The target is a putative UspA domain protein from Nitrososphaeraceae. Its site spans helices, strands and loops, mixing hydrophobic patches with charged and polar side chains.

Target sequence: MFKRILVPYDGSEPAGRALDQAVNIAKAHGIIKPEVILLHVIAEFPNYHFIDRPARSIKTGEKIMLSQYLKEVYELMEKNAVDALAKKKDEVKKFSDFEITTKILAGHVSDMIIEFAKKEKVDLIVIGNVGRSGISKIRTLGSVSRSVSERAPCPVMIVH

The starting design, a three-helix minibinder of 84 residues: MSEEELKEEAEEIIILLIEILKRILKKDKDKSSEYGEALNDLMEEIEEALEKGETTLDALIKAIQAFFELLFEFKIELDPDLFQ

Predicted starting complex, target first:
């Protein structure tokens, strides 16, 4: 049976269904329960070389450069991820008898998932078939889930 | 800043993102590629949000995240000339 189940979590509905499946798997274990790890990877901005122009600071309302405004946006993304993972952990923990933990990393999403799974000896990855909900419609199987299923050091369950 | 001021600033940056997307699409002559289609779909959804006045800071965050996920998915490095 599994000891450490990794759930990449971006707040999307497919990620939520993946978490539900991981919870069900963990609940099906006997006396010795697995750890379930919620992992969010903040996609690192690969390049900050935007045309610099004035913007207004989210923090102060004062005039700043756009590059600094985008740094403030990144800080908000990080804070929102921390808050969202903490909230989701609390929701799951109320109805479960297994250990659930959270982790936030920054970088290339699939690479960070795979590196984390290897380093932490994850023995099951449960991942949604597509990434985040949002403005864009994206194909039925996202590049993250495909890359993870091809490269993972352990079994991968893709949840539709 | 007030929520309305935050929305106004986010709207201005969303407009800038649309301009950047247009420049990328103009340089990508193969618009039938999966990358070109995904970028065009993202731009159209952002333009629709702008038309409907749904340009919150949360919408900006989602747009930026979707854009960078596409760049990573297709292993695209942004050309500095796009920002001239």
């Amino acid at each position: 049976m599994f000891k450490r189940i990794l759930v990449p979590y971006d707040g999307s509905e497919p990620a939520g269904r993946a978490l539900d499946q991981a919870v069900n798997i963990a609940k099906a274990h006997g006396i010795i329960k697995p750890e379930v790890i919620l992992l969010h990877v903040i996609a690192e901005f690969p390049n900050y070389h935007f045309i610099d122009r004035p913007a207004r600071s989210i923090k102060t309302g004062e005039k700043i450069m756009l590059s600094q405004y985008l740094k403030e946006v990144y800080e908000l993304m990080e804070k929102n991820a921390v808050d969202a993972l903490a909230k989701k952990k609390d929701e799951v923990k109320k109805f479960s008898d297994f250990e659930i933990t959270t982790k936030i990393l920054a970088g290339h999403v699939s690479d960070m998932i795979i590196e984390f799974a290897k380093k932490e000896k994850v023995d099951l990855i449960v991942i949604g078939n597509v990434g985040r909900s949002g403005i864009s419609k994206i194909r039925t199987l996202g590049s993250v889930s495909r890359s993870v299923s091809e490269r993972a050091p352990c079994p991968v369950m893709i949840v539709h | 800043m007030s929520e309305e001021e935050l929305k106004e600033e986010a709207e201005e940056i969303i407009i800038l993102l649309i301009e950047i997307l247009k420049r990328i699409l103009k340089k990508d002559k193969d618009k039938s590629s999966e990358y070109g289609e995904a970028l065009n779909d993202l731009m159209e959804e952002i333009e629709e949000a702008l038309e409907k006045g749904e340009t919150t800071l949360d919408a900006l965050i989602k747009a930026i995240q979707a854009f960078f996920e596409l760049l990573f998915e297709f292993k695209i490095e942004l050309d500095p000339d796009l920002f001239q």

Nothing here comes from an experiment: all structures and effects on binding are computed predictions. Target residues are labelled as such, and the others belong to the binder.

## Round 1

L16 rests against target R53 and L60 against target Y69, while F74 has no lasting contact. With L16→T, L60→A and F74→Y, does the binder gain or lose affinity?

Prediction: It loses affinity. T16 hydrogen-bonds to target R53, but A60 leaves target Y69 and the pose shifts. Alanine may be too small here, though the mutations cannot be separated.

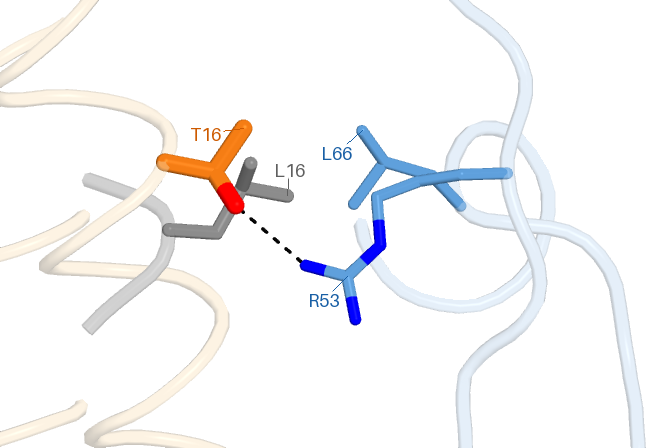
L16→T beside target R53 and L66, with the old side chain gray, the new one orange and target residues blue. Dashes in these pictures mark polar contacts in a single prediction; the text goes by what most predictions agree on, which may be fewer bonds.

## Round 2

L39, in helix 2, makes no steady contact with the target. True or false: L39→M boosts affinity?

Prediction: False; affinity goes down. M39 makes none either, and F68 loses its packing on target P46. The contacts do not explain how one change leads to the other.

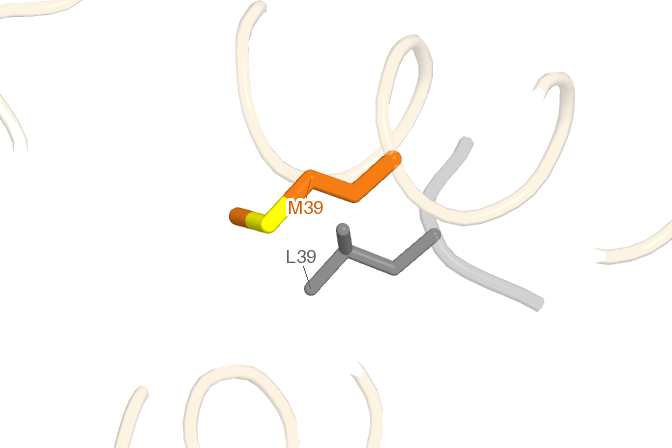
L39→M, with no target residue close enough to draw.

## Round 3

L60, in helix 3, lies against target Y69. Does binding rise after L60→I?

Prediction: No, it falls. The variant has no reliable pose, so its contacts are unknown. Isoleucine branches nearer the backbone than leucine, so shape may matter here as well as hydrophobicity.

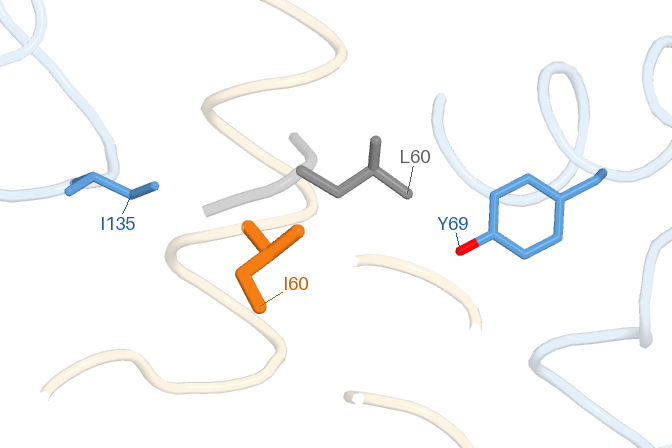
L60→I beside target Y69 and I135.

## Round 4

L6 packs against target I58, I20 has no steady partner, and L70 grazes target I138. Is the binder improved by L6→Y, I20→L and L70→K?

Prediction: It appears not; binding worsens greatly, and the starting design remains the current lead. The variant cannot be placed with confidence, so blaming the bulky tyrosine or the new charge would be a guess.

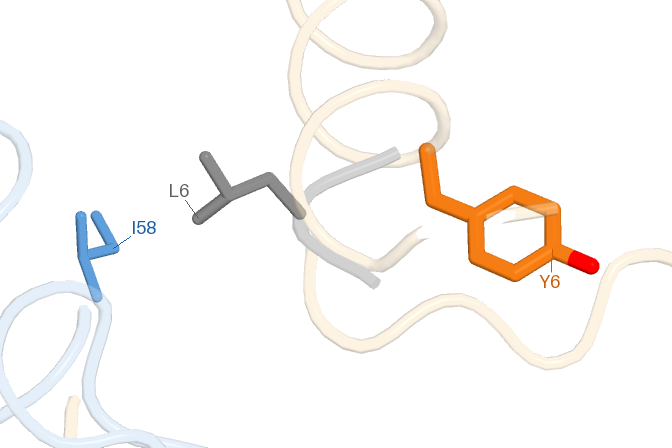
L6→Y near target I58, with the variant laid onto the earlier design's pose.

## Round 5

D79 sits in the binder's tail, without a lasting target contact. Would D79→T make a stronger or a weaker candidate?

Prediction: Stronger, it seems, and this becomes the current lead. T79 brushes target F50, although Q65 loses its hydrogen bond to target R132. An uncharged side chain may suit that aromatic neighbour better, but so light a contact is thin evidence.

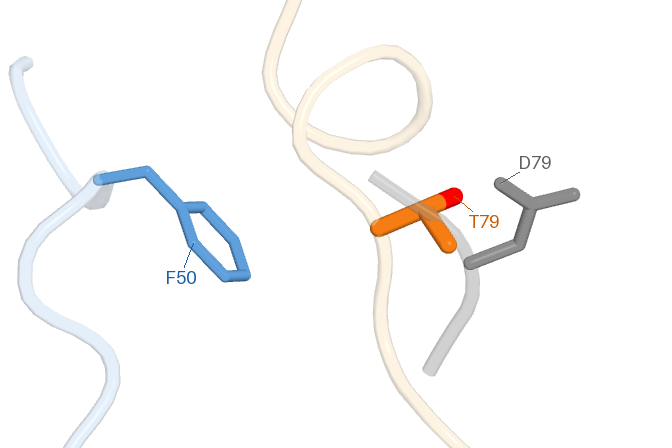
D79→T near target F50, with the old binder laid onto the new pose.

## Round 6

In the current lead, E5 grazes target R56, E69 meets target V109 and forms a salt bridge with target R132, and F72 leans on target H108. Do E5→D, E69→D and F72→L give the target a stronger partner?

Prediction: No, a much weaker one. The pose shifts: D5 has no steady contact, D69 only skims target A43 and T140, and L72 packs against target A43. Aspartate is one carbon shorter than glutamate, which may cost position 69 its salt bridge.

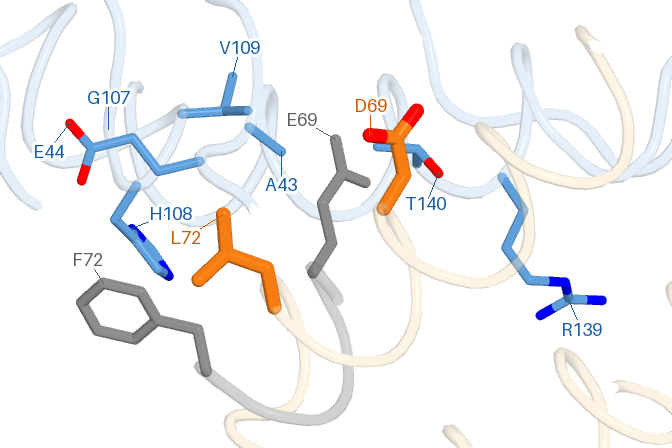
F72→L and E69→D near target A43, H108, V109 and T140.

## Round 7

L16 lies against target R53, A63 lightly touches target I135, and L78 rests on target Y48. With L16→F, A63→S and L78→T, is affinity gained or lost?

Prediction: Affinity is lost. F16 reaches target L66 as well as R53, T78 keeps target Y48, and S63 has no steady partner. Elsewhere E45 loses target I135 and S136, and L57 loses target I58, which may outweigh the added packing.

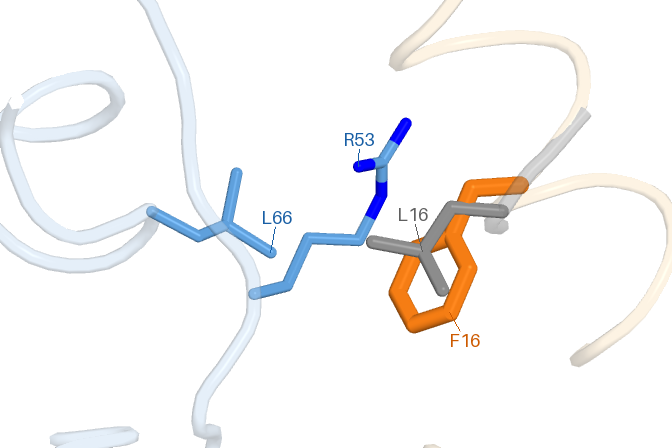
L16→F beside target R53 and L66.

## Round 8

F72, in helix 3, packs against target H108, while L39 and the loop residue K75 have no steady contacts. True or false: L39→M, F72→D and K75→R together boost affinity?

Prediction: True, affinity goes up greatly, and all three enter the current lead. D72 packs among target A43, H108 and V109, hydrogen-bonding to the histidine and to the valine's backbone. R75 lies on target H108 and forms a salt bridge with target D111, despite the like charge of target R151 nearby.

These polar pairings probably fit the patch better than a phenyl ring, which offers no comparable hydrogen bonds. L39→M did harm alone in round 2, so the other two mutations are the likelier source of the gain.

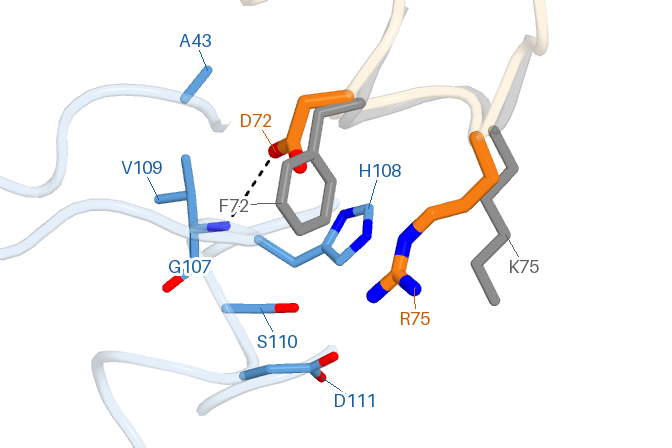
F72→D and K75→R near target H108, V109 and D111, with the old binder laid onto the new pose.

## Round 9

L57 contacts target I58, I64 contacts target L70 and V73, and R75 engages target H108 and D111. Does binding rise after L57→V, I64→S and R75→L?

Prediction: No, it falls steeply. The binder moves, V57 loses contact, S64 just grazes target V73, and L75 scarcely reaches target H108. Thinner hydrophobic packing and the missing salt bridge could both contribute.

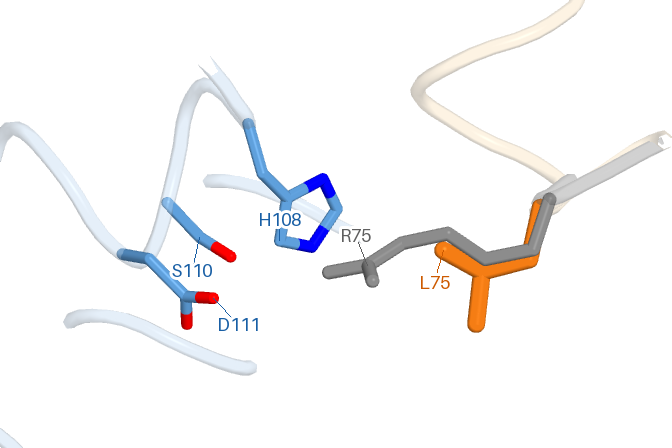
R75→L near target H108, S110 and D111.

## Round 10

E9 packs against target A55, R56 and Y69, hydrogen-bonding to the arginine's backbone. E45 touches target I138 and bonds to the backbone of target S136, and I64 rests on target L70 and V73. Is the binder improved by E9→D, E45→Y and I64→V?

Prediction: It appears so, and all three are carried forward. D9 forms a salt bridge with target R56, Y45 lies on target I135, and V64 meets target V73 and M77. Salt bridges also appear from E5 to target R56 and from E37 to target R139. Better charge pairing, with hydrophobic packing retained, may explain the shared gain.

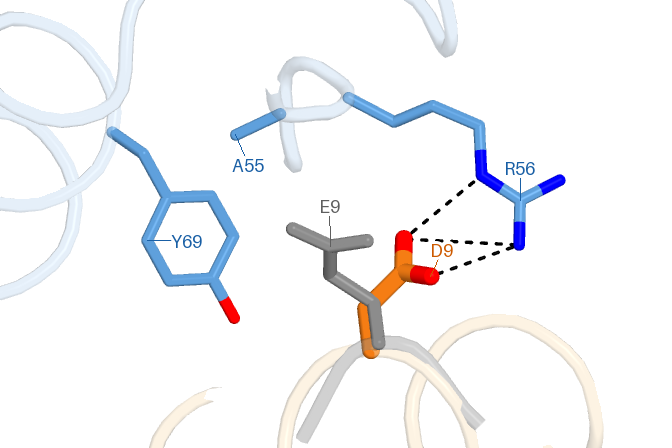
E9→D near target A55, R56 and Y69.

## Round 11

D9 pairs with target R56. E73 forms a salt bridge with target R132 and hydrogen-bonds to target S143, while F74 brushes target R132. Would D9→N, E73→K and F74→Y make a stronger or a weaker candidate?

Prediction: Far weaker, it seems. N9 and K73 hydrogen-bond to the backbones of target R56 and T140 respectively, and Y74 has no steady contact. Neutralizing one acid and reversing the other removes their salt bridges, probably a poor trade on this arginine-rich surface.

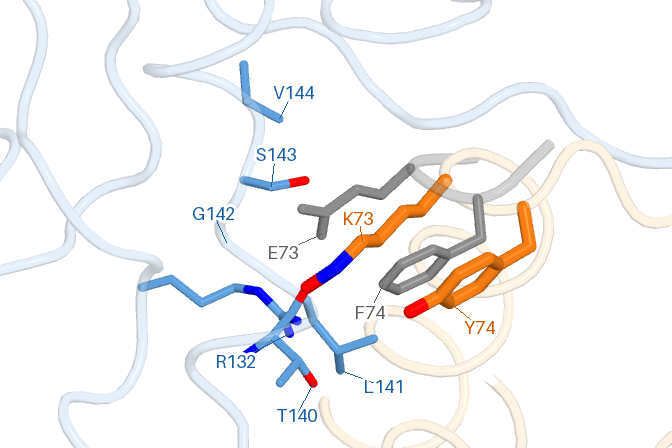
E73→K and F74→Y near target R132, T140, L141 and S143.

## Round 12

L57 packs against target I58 and L71 against target P46, and F74 skims target R132. Do L57→E, L71→F and F74→Y give the target a stronger partner than the current lead?

Prediction: No, a far weaker one. E57 only brushes target I58 and L76, F71 moves to target F45, and Y74 grazes target R139. L6 also loses target I58. A charge beside those hydrophobic side chains is a plausible part of the cost.

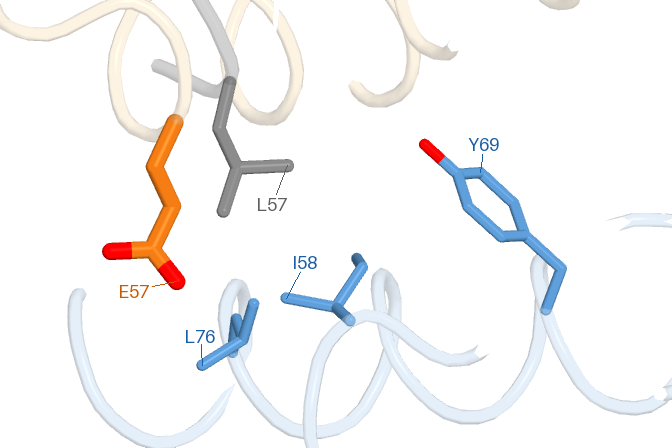
L57→E near target I58, Y69 and L76.

## Round 13

F74 lightly touches target R132, L78 rests on target P46, and Q84 has no steady partner. With F74→Y, L78→P and Q84→N, does the binder gain or lose affinity?

Prediction: It loses affinity. Y74 makes no lasting contact, P78 packs against target Y48, and N84 brushes target F50. F68 loses its packing on target Y74, which may matter, but the contacts give no clear cause.

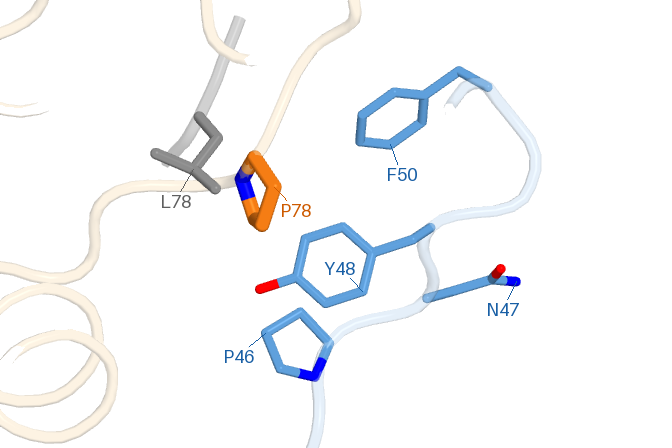
L78→P near target P46, N47, Y48 and F50.

## Round 14

I20 has no steady contact, E69 hydrogen-bonds to target S133, and L71 sits on target P46. True or false: I20→T, E69→N and L71→F boost affinity?

Prediction: False; affinity goes down. T20 gains a hydrogen bond to target Y48 and F71 keeps target P46, but N69 merely grazes target A43 and R132. As in round 6, a shorter side chain at 69 may fail to reach its polar partner.

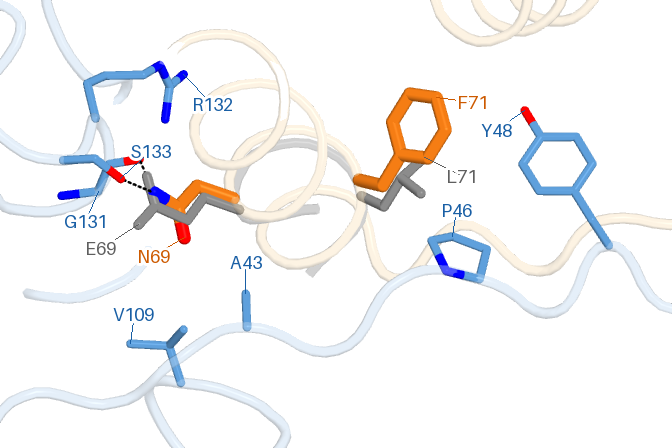
E69→N and L71→F near target A43, P46, R132 and S133.

## Round 15

E34 lies against target L141 and L60 against target Y69, while R75 holds target H108 and D111. Does binding rise after E34→F, L60→Q and R75→P?

Prediction: No, it falls sharply. In a shifted pose, F34 meets target I135 and Q60 hydrogen-bonds to target Y69, but P75 has no steady contact. Losing the arginine's salt bridge may contribute, as may replacing L60.

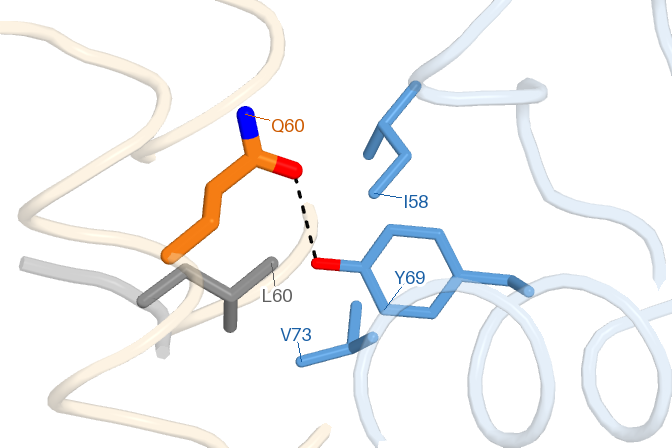
L60→Q near target I58, Y69 and V73.

## What the predictions favor

The best design comes from round 10, and its predicted binding is far better than the starting design's. It carries E9→D, L39→M, E45→Y, I64→V, F72→D, K75→R and D79→T.

Final sequence: MSEEELKEDAEEIIILLIEILKRILKKDKDKSSEYGEAMNDLMEYIEEALEKGETTLDALIKAVQAFFELLDEFRIELTPDLFQ

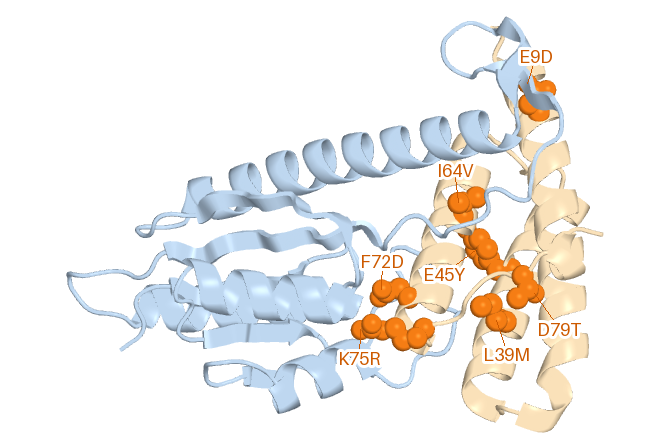
The final complex, with the target pale blue, the binder pale orange and side chains that differ from the start as orange spheres.

The predictions favor a hydrophobic face with polar pairings around it. L6 and L57 cover target I58, I13 and L60 meet target Y69, and I61 and V64 meet target M77. F68 lies on target F45 and P46, Y45 on target I135, and F83 on target F50 and I51.

Acidic side chains suit the target's arginines: E5 and D9 for target R56, E37 for target R139, and E73 for target R132. Position 69 seems to need glutamate's reach toward target S133. Around target H108, the favored combination is a short hydrogen-bond acceptor at 72 and an arginine at 75 that pairs with target D111.

The predictions argue against replacing L60 or R75, shortening E69, removing the negative charges at 9 and 73, or making 57 and 64 polar. Most of these mutations come in groups, so their individual costs remain inferences.